# Reshaping a nanobody's interface, step by step

Our target is an ORF6C domain-containing protein.

Target sequence: MKNELLESVTDVTQEDILIQVLENQKQLKQQQKSLESDVDYLKNEQPVNPSVCLDLERIRKKKVIDILGGKDSPAYRDSHFARSVFAQAAKDFKDHFRIPRYDLLKRKDELNAYEYWRNWEPNTNTKICIKTKNKQLELFGGLL

Starting nanobody, numbered sequentially along its chain: EVQLVESGGGLVQAGGSLRLSCVASGISISNDYLAWYRQPPGNERDWVATIDDDDTDYADSVKGRFTVSRDNAKNTLYLQMNSLEPEDTATYYCWDADNDIWGQGTLVTVSS

This is the structural model for those sequences.
């Protein structure tokens, strides 16, 4: 922004002009930073792009299958049980990010969604059932 | 915008065949854990079949008669129903477990 509405250039020193130019430059930089922040905010409220949705779907599916013990495991092969674990993962993710559908995940949450699947586990009762179905839990010592 | 739409239902004679389709829009179902359910008149929804990649599983009542498959290019889940019996009369629903989304259903009526 130029503050060149001053009365007469002949009454103004070179130092005064330079100070005003530097102040205008400072104000413009502040306005630029504010605009950049606003643009970043608007971008971050948009949904993640479809390629990220597909990548997260793949990661979610792999995570659930790994926790079940792989596609050859008895827990995975029990279709009723496996469906319940997939549903639990879907509900947990949607509840955590407070979205009704995966495609509504906001771009600001993208990295958090990848990290979420790294750490996600089913509830304790489900973990016990997985171990029991896969014969990994000693019945004698702890199974009720 | 995200939805599953079933089609292909109708009236068929016992011993006949039908092919149901479930078309997904707004999302890809190619990597999803998918299932068919059915709700006989006056009863609750019963599980029919599950597909996850190449892995399929079926309720005992439909094994050998029904085949679940998917066509990733069309983003569509299929249920091929052969040797239909009057007991197969129901509204058939598709379900995407990964997204927890149901279709609206398609009615299949098998006459004796």
């Amino acid at each position: 922004m130029k503050n060149e509405l001053l009365e007469s250039v002949t009454d103004v020193t070179q130092e005064d002009i330079l100070i005003q130019v530097l102040e205008n430059q400072k104000q413009l930089k502040q306005q630029q930073k504010s605009l950049e922040s606003d643009v970043d905010y608007l971008k971050n409220e948009q949904p993640v792009n479809p390629s990220v949705c597909l990548d997260l779907e793949r990661i979610r599916k792999k995570k659930v299958i790994d926790i079940l013990g792989g596609k050859d495991s008895p827990a995975y092969r029990d279709s009723h049980f496996a469906r319940s674990v997939f549903a639990q993962a879907a509900k947990d993710f949607k509840d955590h990010f407070r979205i009704p559908r995966y495609d509504l995940l906001k771009r600001k949450d993208e990295l958090n969604a990848y990290e979420y699947w790294r750490n996600w586990e089913p509830n304790t009762n489900t973990k016990i059932c997985i171990k029991t179905k896969n014969k990994q839990l000693e019945l004698f010592g702890g199974l009720l | 915008e995200v939805q599953l739409v079933e089609s292909g239902g109708g009236l068929v004679q016992a011993g006949g065949s039908l092919r149901l389709s479930c078309v997904a829009s707004g999302i890809s179902i190619s990597n999803d854990y998918l299932a068919w359910y059915r709700q006989p008149p006056g009863n609750e929804r019963d599980w029919v079949a599950t597909i996850d990649d190449d892995d399929t599983d079926y309720a005992d009542s439909v094994k050998g008669r029904f085949t679940v498959s998917r066509d990733n290019a069309k983003n569509t889940l299929y249920l091929q129903m052969n040797s239909l019996e009057p007991e197969d009369t129901a509204t058939y629903y598709c379900w995407d477990a990964d997204n927890d989304i149901w279709g609206q259903g398609t009615l299949v009526t098998v006459s004796s």

Every structure and outcome here is a computed prediction, untested by experiment.

## Step 1: Asp52 to Ser

We begin in the binder's CDR2 loop, where Asp52 forms a salt bridge with target Lys61 and rests against target Tyr76, hydrogen-bonding to it. Following its replacement by serine, predicted affinity turns out lower.

The variant has no reliable placement on the target. Serine gives up the charge and is probably too small to offer much packing in exchange. The starting design remains the current lead.

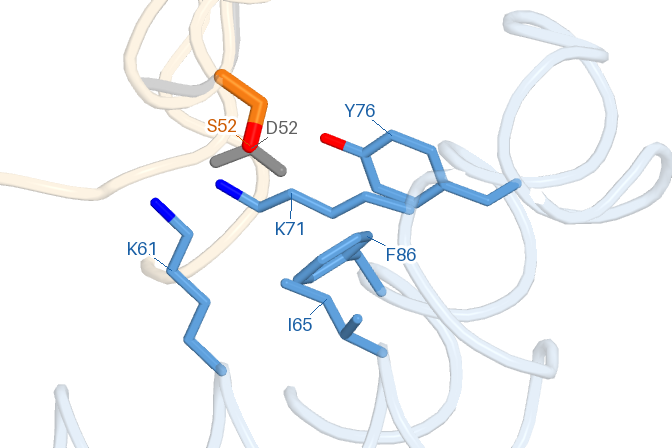
Binder Asp52 (gray) to Ser (orange), overlaid on the earlier pose, with target Lys61, Tyr76 and Phe86 in blue. Dashes in these pictures mark polar contacts in a single prediction; the discussion ignores those that don't recur across predictions.

## Step 2: Asn99 to Leu

In CDR3, Asn99 lies against target Tyr102 and makes a backbone hydrogen bond to target Lys94. With leucine there, the design roughly matches the current lead in predicted binding.

Leucine keeps both contacts, suggesting the amide is dispensable, though contacts elsewhere drop away, including binder Asp98's backbone bond to target Tyr102. We keep asparagine.

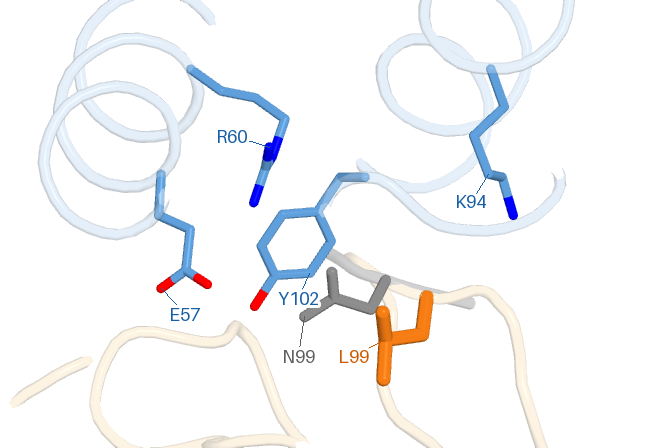
Asn99 to Leu, with target Lys94 and Tyr102.

## Step 3: Asn31 to Glu, Ala97 to Met

Asn31, in CDR1, makes a backbone hydrogen bond to target Lys61, while Ala97, in CDR3, touches target Phe86. With glutamate and methionine installed, we expect an inferior binder.

No convincing complex emerges. Methionine may be too long for this spot, but we cannot separate the two replacements.

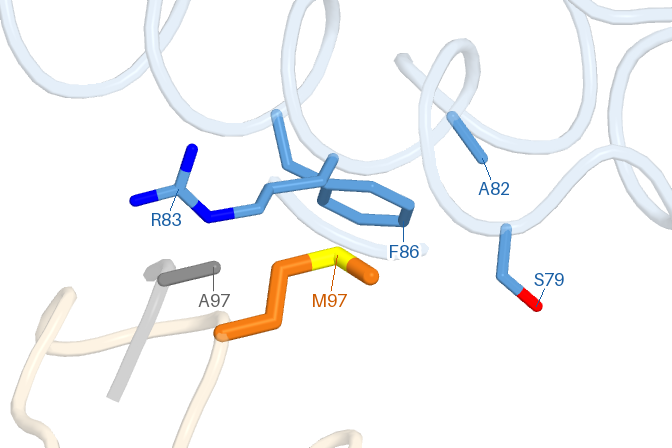
Ala97 to Met, with target Arg83 and Phe86.

## Step 4: Tyr33 to Thr, Asn99 to Trp

CDR1's Tyr33 lies across Ala82, Arg83 and Phe86 on a target helix and hydrogen-bonds to the backbone of target Ser79. Binder Asn99 meets target Lys94 and Tyr102. Owing to these two replacements, the modelled complex weakens.

Its geometry becomes uncertain. Losing tyrosine's broad ring is a plausible cause, although tryptophan's bulk could contribute.

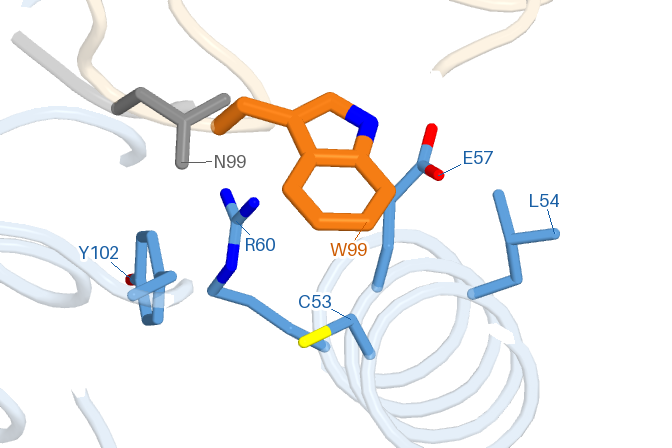
Asn99 to Trp, with target Glu57, Arg60 and Tyr102.

## Step 5: Asp100 to Asn

Asp100, in CDR3, only grazes target Lys94. When it becomes asparagine, predicted binding deteriorates relative to the current lead.

We get no dependable arrangement, and so faint a contact hardly explains why. Perhaps the negative charge helps at longer range.

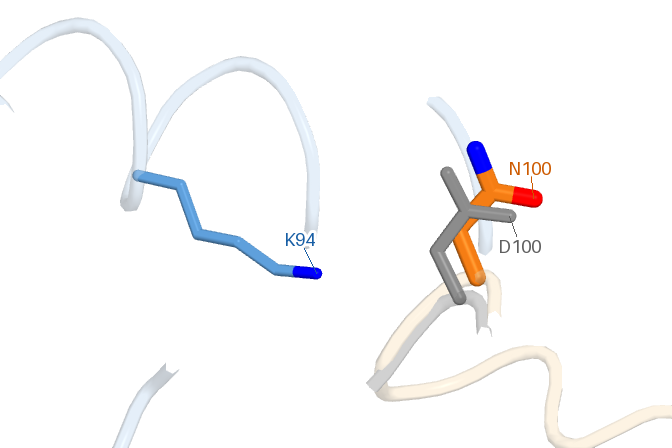
Asp100 to Asn, with target Lys94.

## Step 6: Asp52 to Leu, Asn99 to Ile

Now we revisit binder Asp52, beside target Lys61 and Tyr76, and binder Asn99, beside target Lys94 and Tyr102. We try leucine and isoleucine, and the prediction is enhanced binding.

Leu52 nestles against target Lys61, Tyr76 and Phe86, while Ile99 stays on target Tyr102. Binder Ile27 gains target Tyr102 and Asp103, and binder Asn31 gains target Glu57, although backbone hydrogen bonds from positions 31, 98 and 99 disappear. Nonpolar packing plausibly outweighs the lost polar contacts, but the credit belongs to the pair. This becomes the current lead.

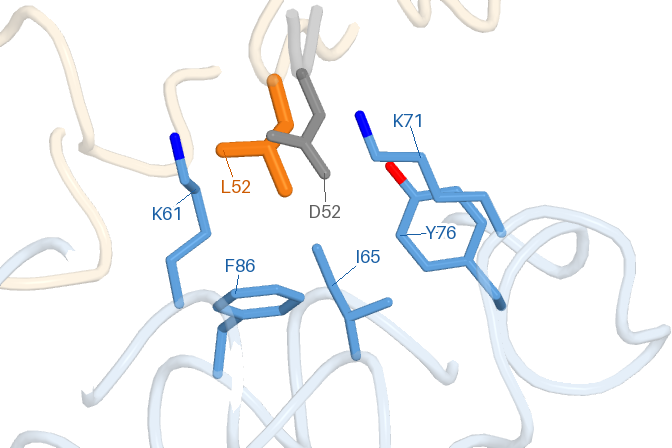
Asp52 to Leu, with target Lys61, Ile65, Tyr76 and Phe86.

## Step 7: Ala97 to Glu

In the current lead, Ala97 just brushes target Ala87 and Ala90. After replacement by glutamate, computed affinity turns out far lower.

The binder finds no clear seat. A long, charged side chain probably fits poorly beside these alanines, which offer nothing to balance its charge.

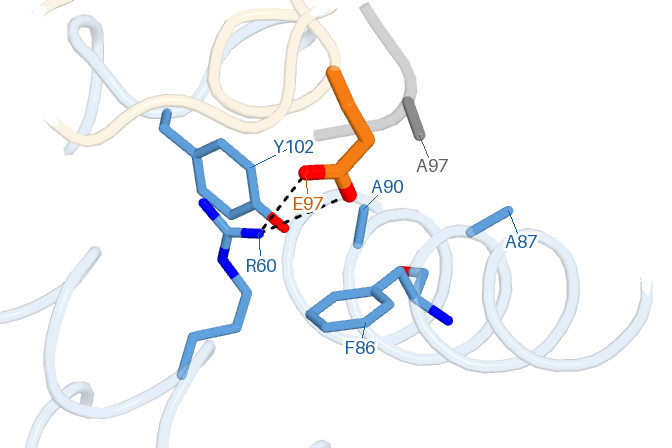
Ala97 to Glu, with target Phe86, Ala87 and Ala90.

## Step 8: Tyr33 to Lys, Ile99 to Leu

Binder Tyr33 now presses on target Arg83 and Phe86, and binder Ile99 on target Tyr102. This pair of replacements is predicted to underperform the current lead by a wide margin.

The new contacts are unresolved. We might suspect lysine, which removes a ring and puts positive charge near an arginine, but leucine is not ruled out.

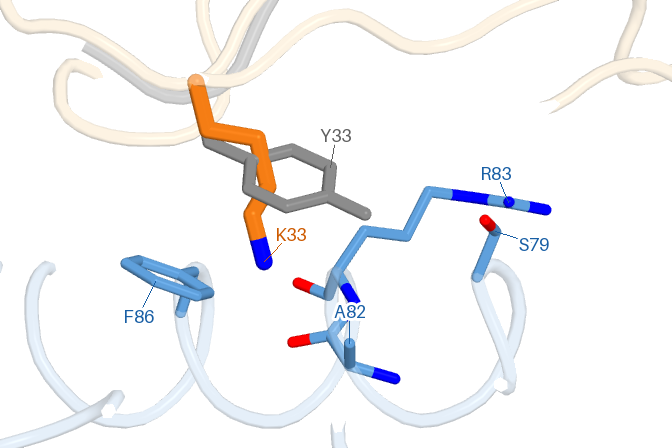
Tyr33 to Lys, overlaid on the earlier pose, with target Arg83 and Phe86.

## Step 9: Tyr33 to Ala

Here binder Tyr33, with its ring against target Arg83 and Phe86, changes alone. With alanine installed, the design is predicted to be a much poorer binder.

No trustworthy placement remains. This time we can assign the loss to one position: a methyl group presumably cannot cover the helix surface that the ring does.

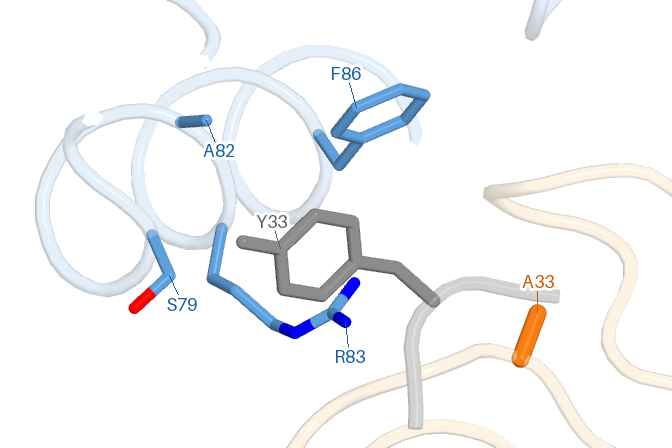
Tyr33 to Ala, with target Ala82, Arg83 and Phe86.

## Step 10: Leu52 to Tyr

Binder Leu52 sits among target Lys61, Tyr76 and Phe86. With the change to tyrosine, the predicted complex weakens sharply.

We cannot place the variant with confidence. Taken with the serine result, this suggests a site that suits a medium-sized nonpolar side chain and lacks room for a rigid ring.

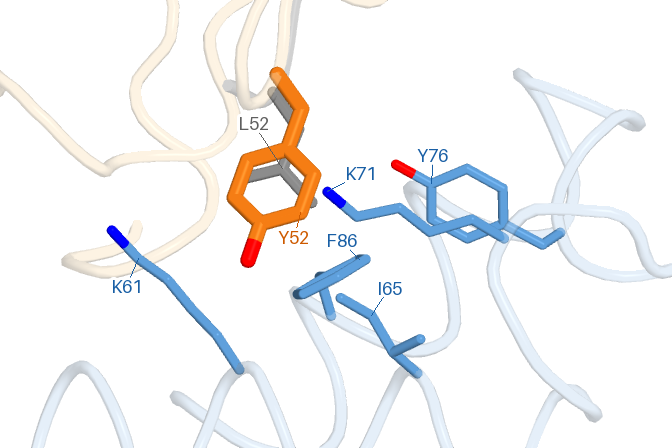
Leu52 to Tyr, with target Lys61, Tyr76 and Phe86.

## Step 11: Asp98 to Glu

In the current lead, CDR3's Asp98 leans on target Arg60 and forms a salt bridge with it. Lengthen it to glutamate, and predicted binding improves greatly.

Glu98 keeps that bridge, reaches target Phe86, Ala90 and Tyr102, and adds a backbone hydrogen bond to target Lys94. Binder Asn31 also picks up target Arg58. One extra methylene apparently lets the acid hold its partner while filling more of the interface. We carry Glu98 forward.

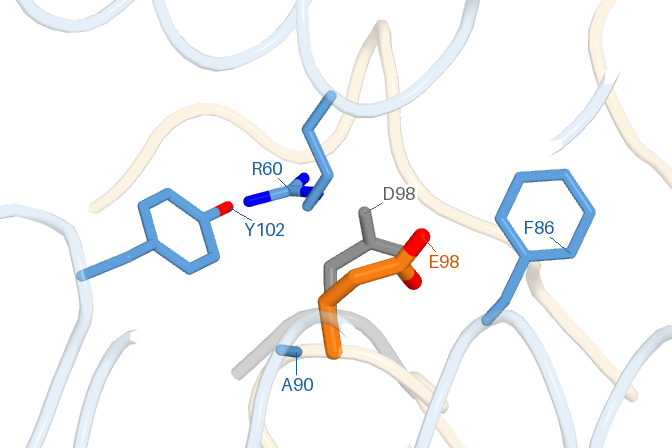
Asp98 to Glu, with target Arg60, Phe86, Ala90 and Tyr102.

## Step 12: Asp32 to Asn, Asp57 to Gln

CDR1's Asp32 forms a salt bridge with target Arg60 and touches and hydrogen-bonds to target Tyr102, but sits near the like charge of target Glu57. CDR2's Asp57 hydrogen-bonds to target Ser79. We turn both acids into amides, and the prediction is stronger binding.

Asn32 hydrogen-bonds to target Arg60 and Tyr102, Gln57 lies along target Arg77 and Ser79, and binder Leu52 reaches target Ile65. Binder Ser28 and Glu98 lose backbone bonds to the target, and Glu98 leaves target Tyr102. Relief of charge repulsion may explain the gain, though neither replacement is tested alone. Both join the current lead.

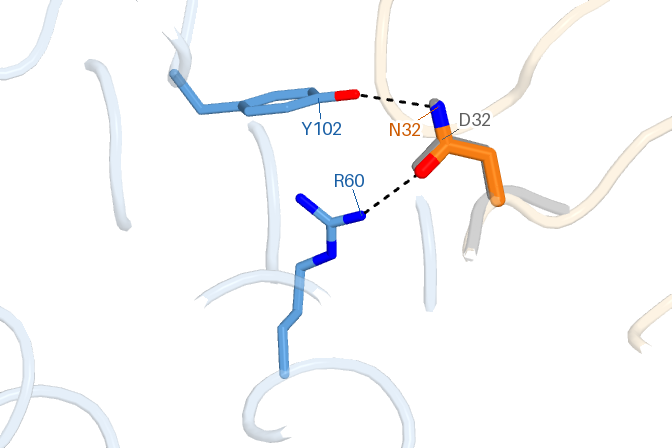
Asp32 to Asn, with target Arg60 and Tyr102.

## Step 13: Thr56 to Asn, Glu98 to Tyr

Thr56, in CDR2, has no consistent target partner, whereas binder Glu98 pairs with target Arg60 and touches target Phe86 and Ala90. Following both replacements, predicted affinity turns out much lower.

The complex is poorly defined. Trading a salt bridge for a bulky neutral ring seems the likelier cause, though Asn56 may contribute.

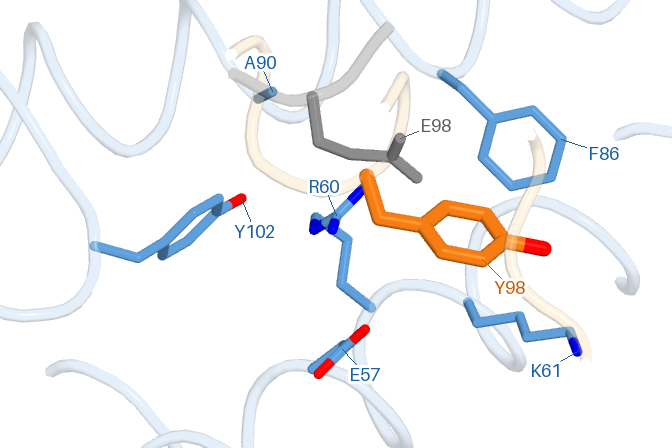
Glu98 to Tyr, with target Arg60, Phe86 and Ala90.

## Step 14: Ala97 to Val, Ile99 to Phe

Binder Ala97 now skims target Arg83 and Ala87, and binder Ile99 rests on target Tyr102. With both enlarged, the design is predicted to stand about level with the current lead.

Val97 settles against target Arg83 and Ala87, and Phe99 spreads over target Arg101, Tyr102 and Asp103. However, binder Ile27 loses target Tyr102 and Asp103, and binder Tyr37 loses its hydrogen bond to target Arg83. Gains and losses seem to cancel, and neither replacement is kept.

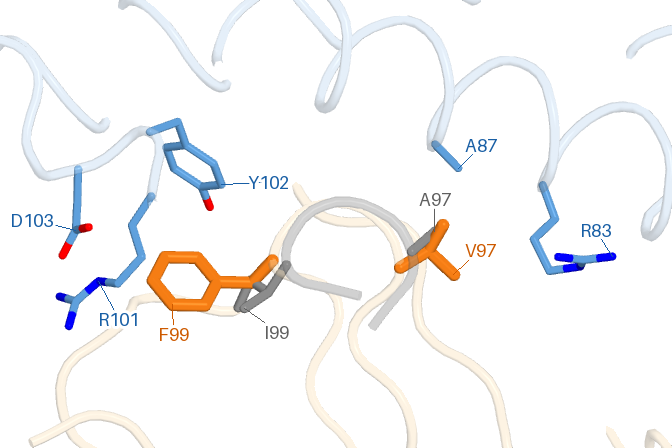
Ala97 to Val and Ile99 to Phe, with target Arg83, Ala87, Arg101 and Tyr102.

## Step 15: Asp53 to Leu

CDR2's Asp53 forms salt bridges with target Lys61 and Lys71. With leucine installed, we expect a far weaker binder.

No settled arrangement appears. Leucine cannot pair with either lysine's charge, which probably accounts for the loss.

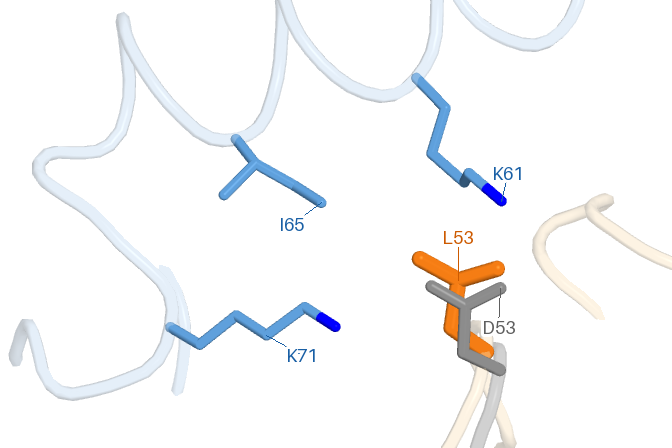
Asp53 to Leu, overlaid on the earlier pose, with target Lys61, Ile65 and Lys71.

## What this target wants

Our best design comes from step 12 and is predicted to bind far better than the start, with a confidently modelled interface. It carries Asp32 to Asn, Asp52 to Leu, Asp57 to Gln, Asp98 to Glu and Asn99 to Ile.

Final sequence: EVQLVESGGGLVQAGGSLRLSCVASGISISNNYLAWYRQPPGNERDWVATILDDDTQYADSVKGRFTVSRDNAKNTLYLQMNSLEPEDTATYYCWDAEIDIWGQGTLVTVSS

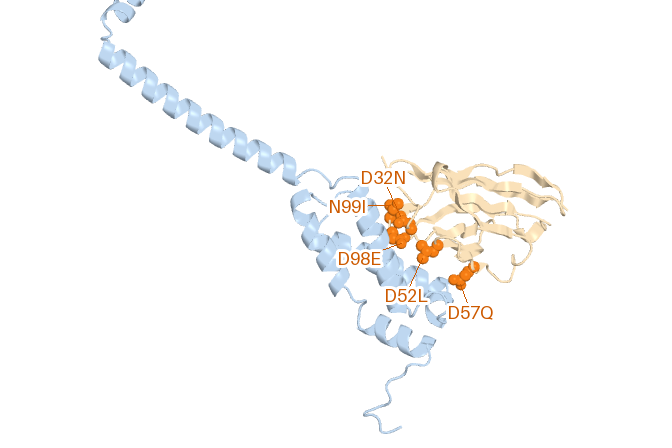
The final complex, with the target pale blue, the binder pale orange and side chains that differ from the start as orange spheres.

So what do we take away? The predictions favor packing around target Phe86, with an aromatic ring at binder position 33 and a medium-sized nonpolar side chain at 52. They favor acids facing positive charges: binder Asp53 between target Lys61 and Lys71, and the longer Glu98 at target Arg60. Neutral amides at binder positions 32 and 57 are favored as a pair, while position 99 appears to accept several side chains against target Tyr102.

On the binder, the predictions argue against removing the ring at 33, putting serine or tyrosine at 52, placing a long charged side chain at 97, or neutralizing 53 or 100. Above all, they favor judging each acid by its surroundings: leucine belongs to our best design at position 52, yet is predicted to be very costly one residue along.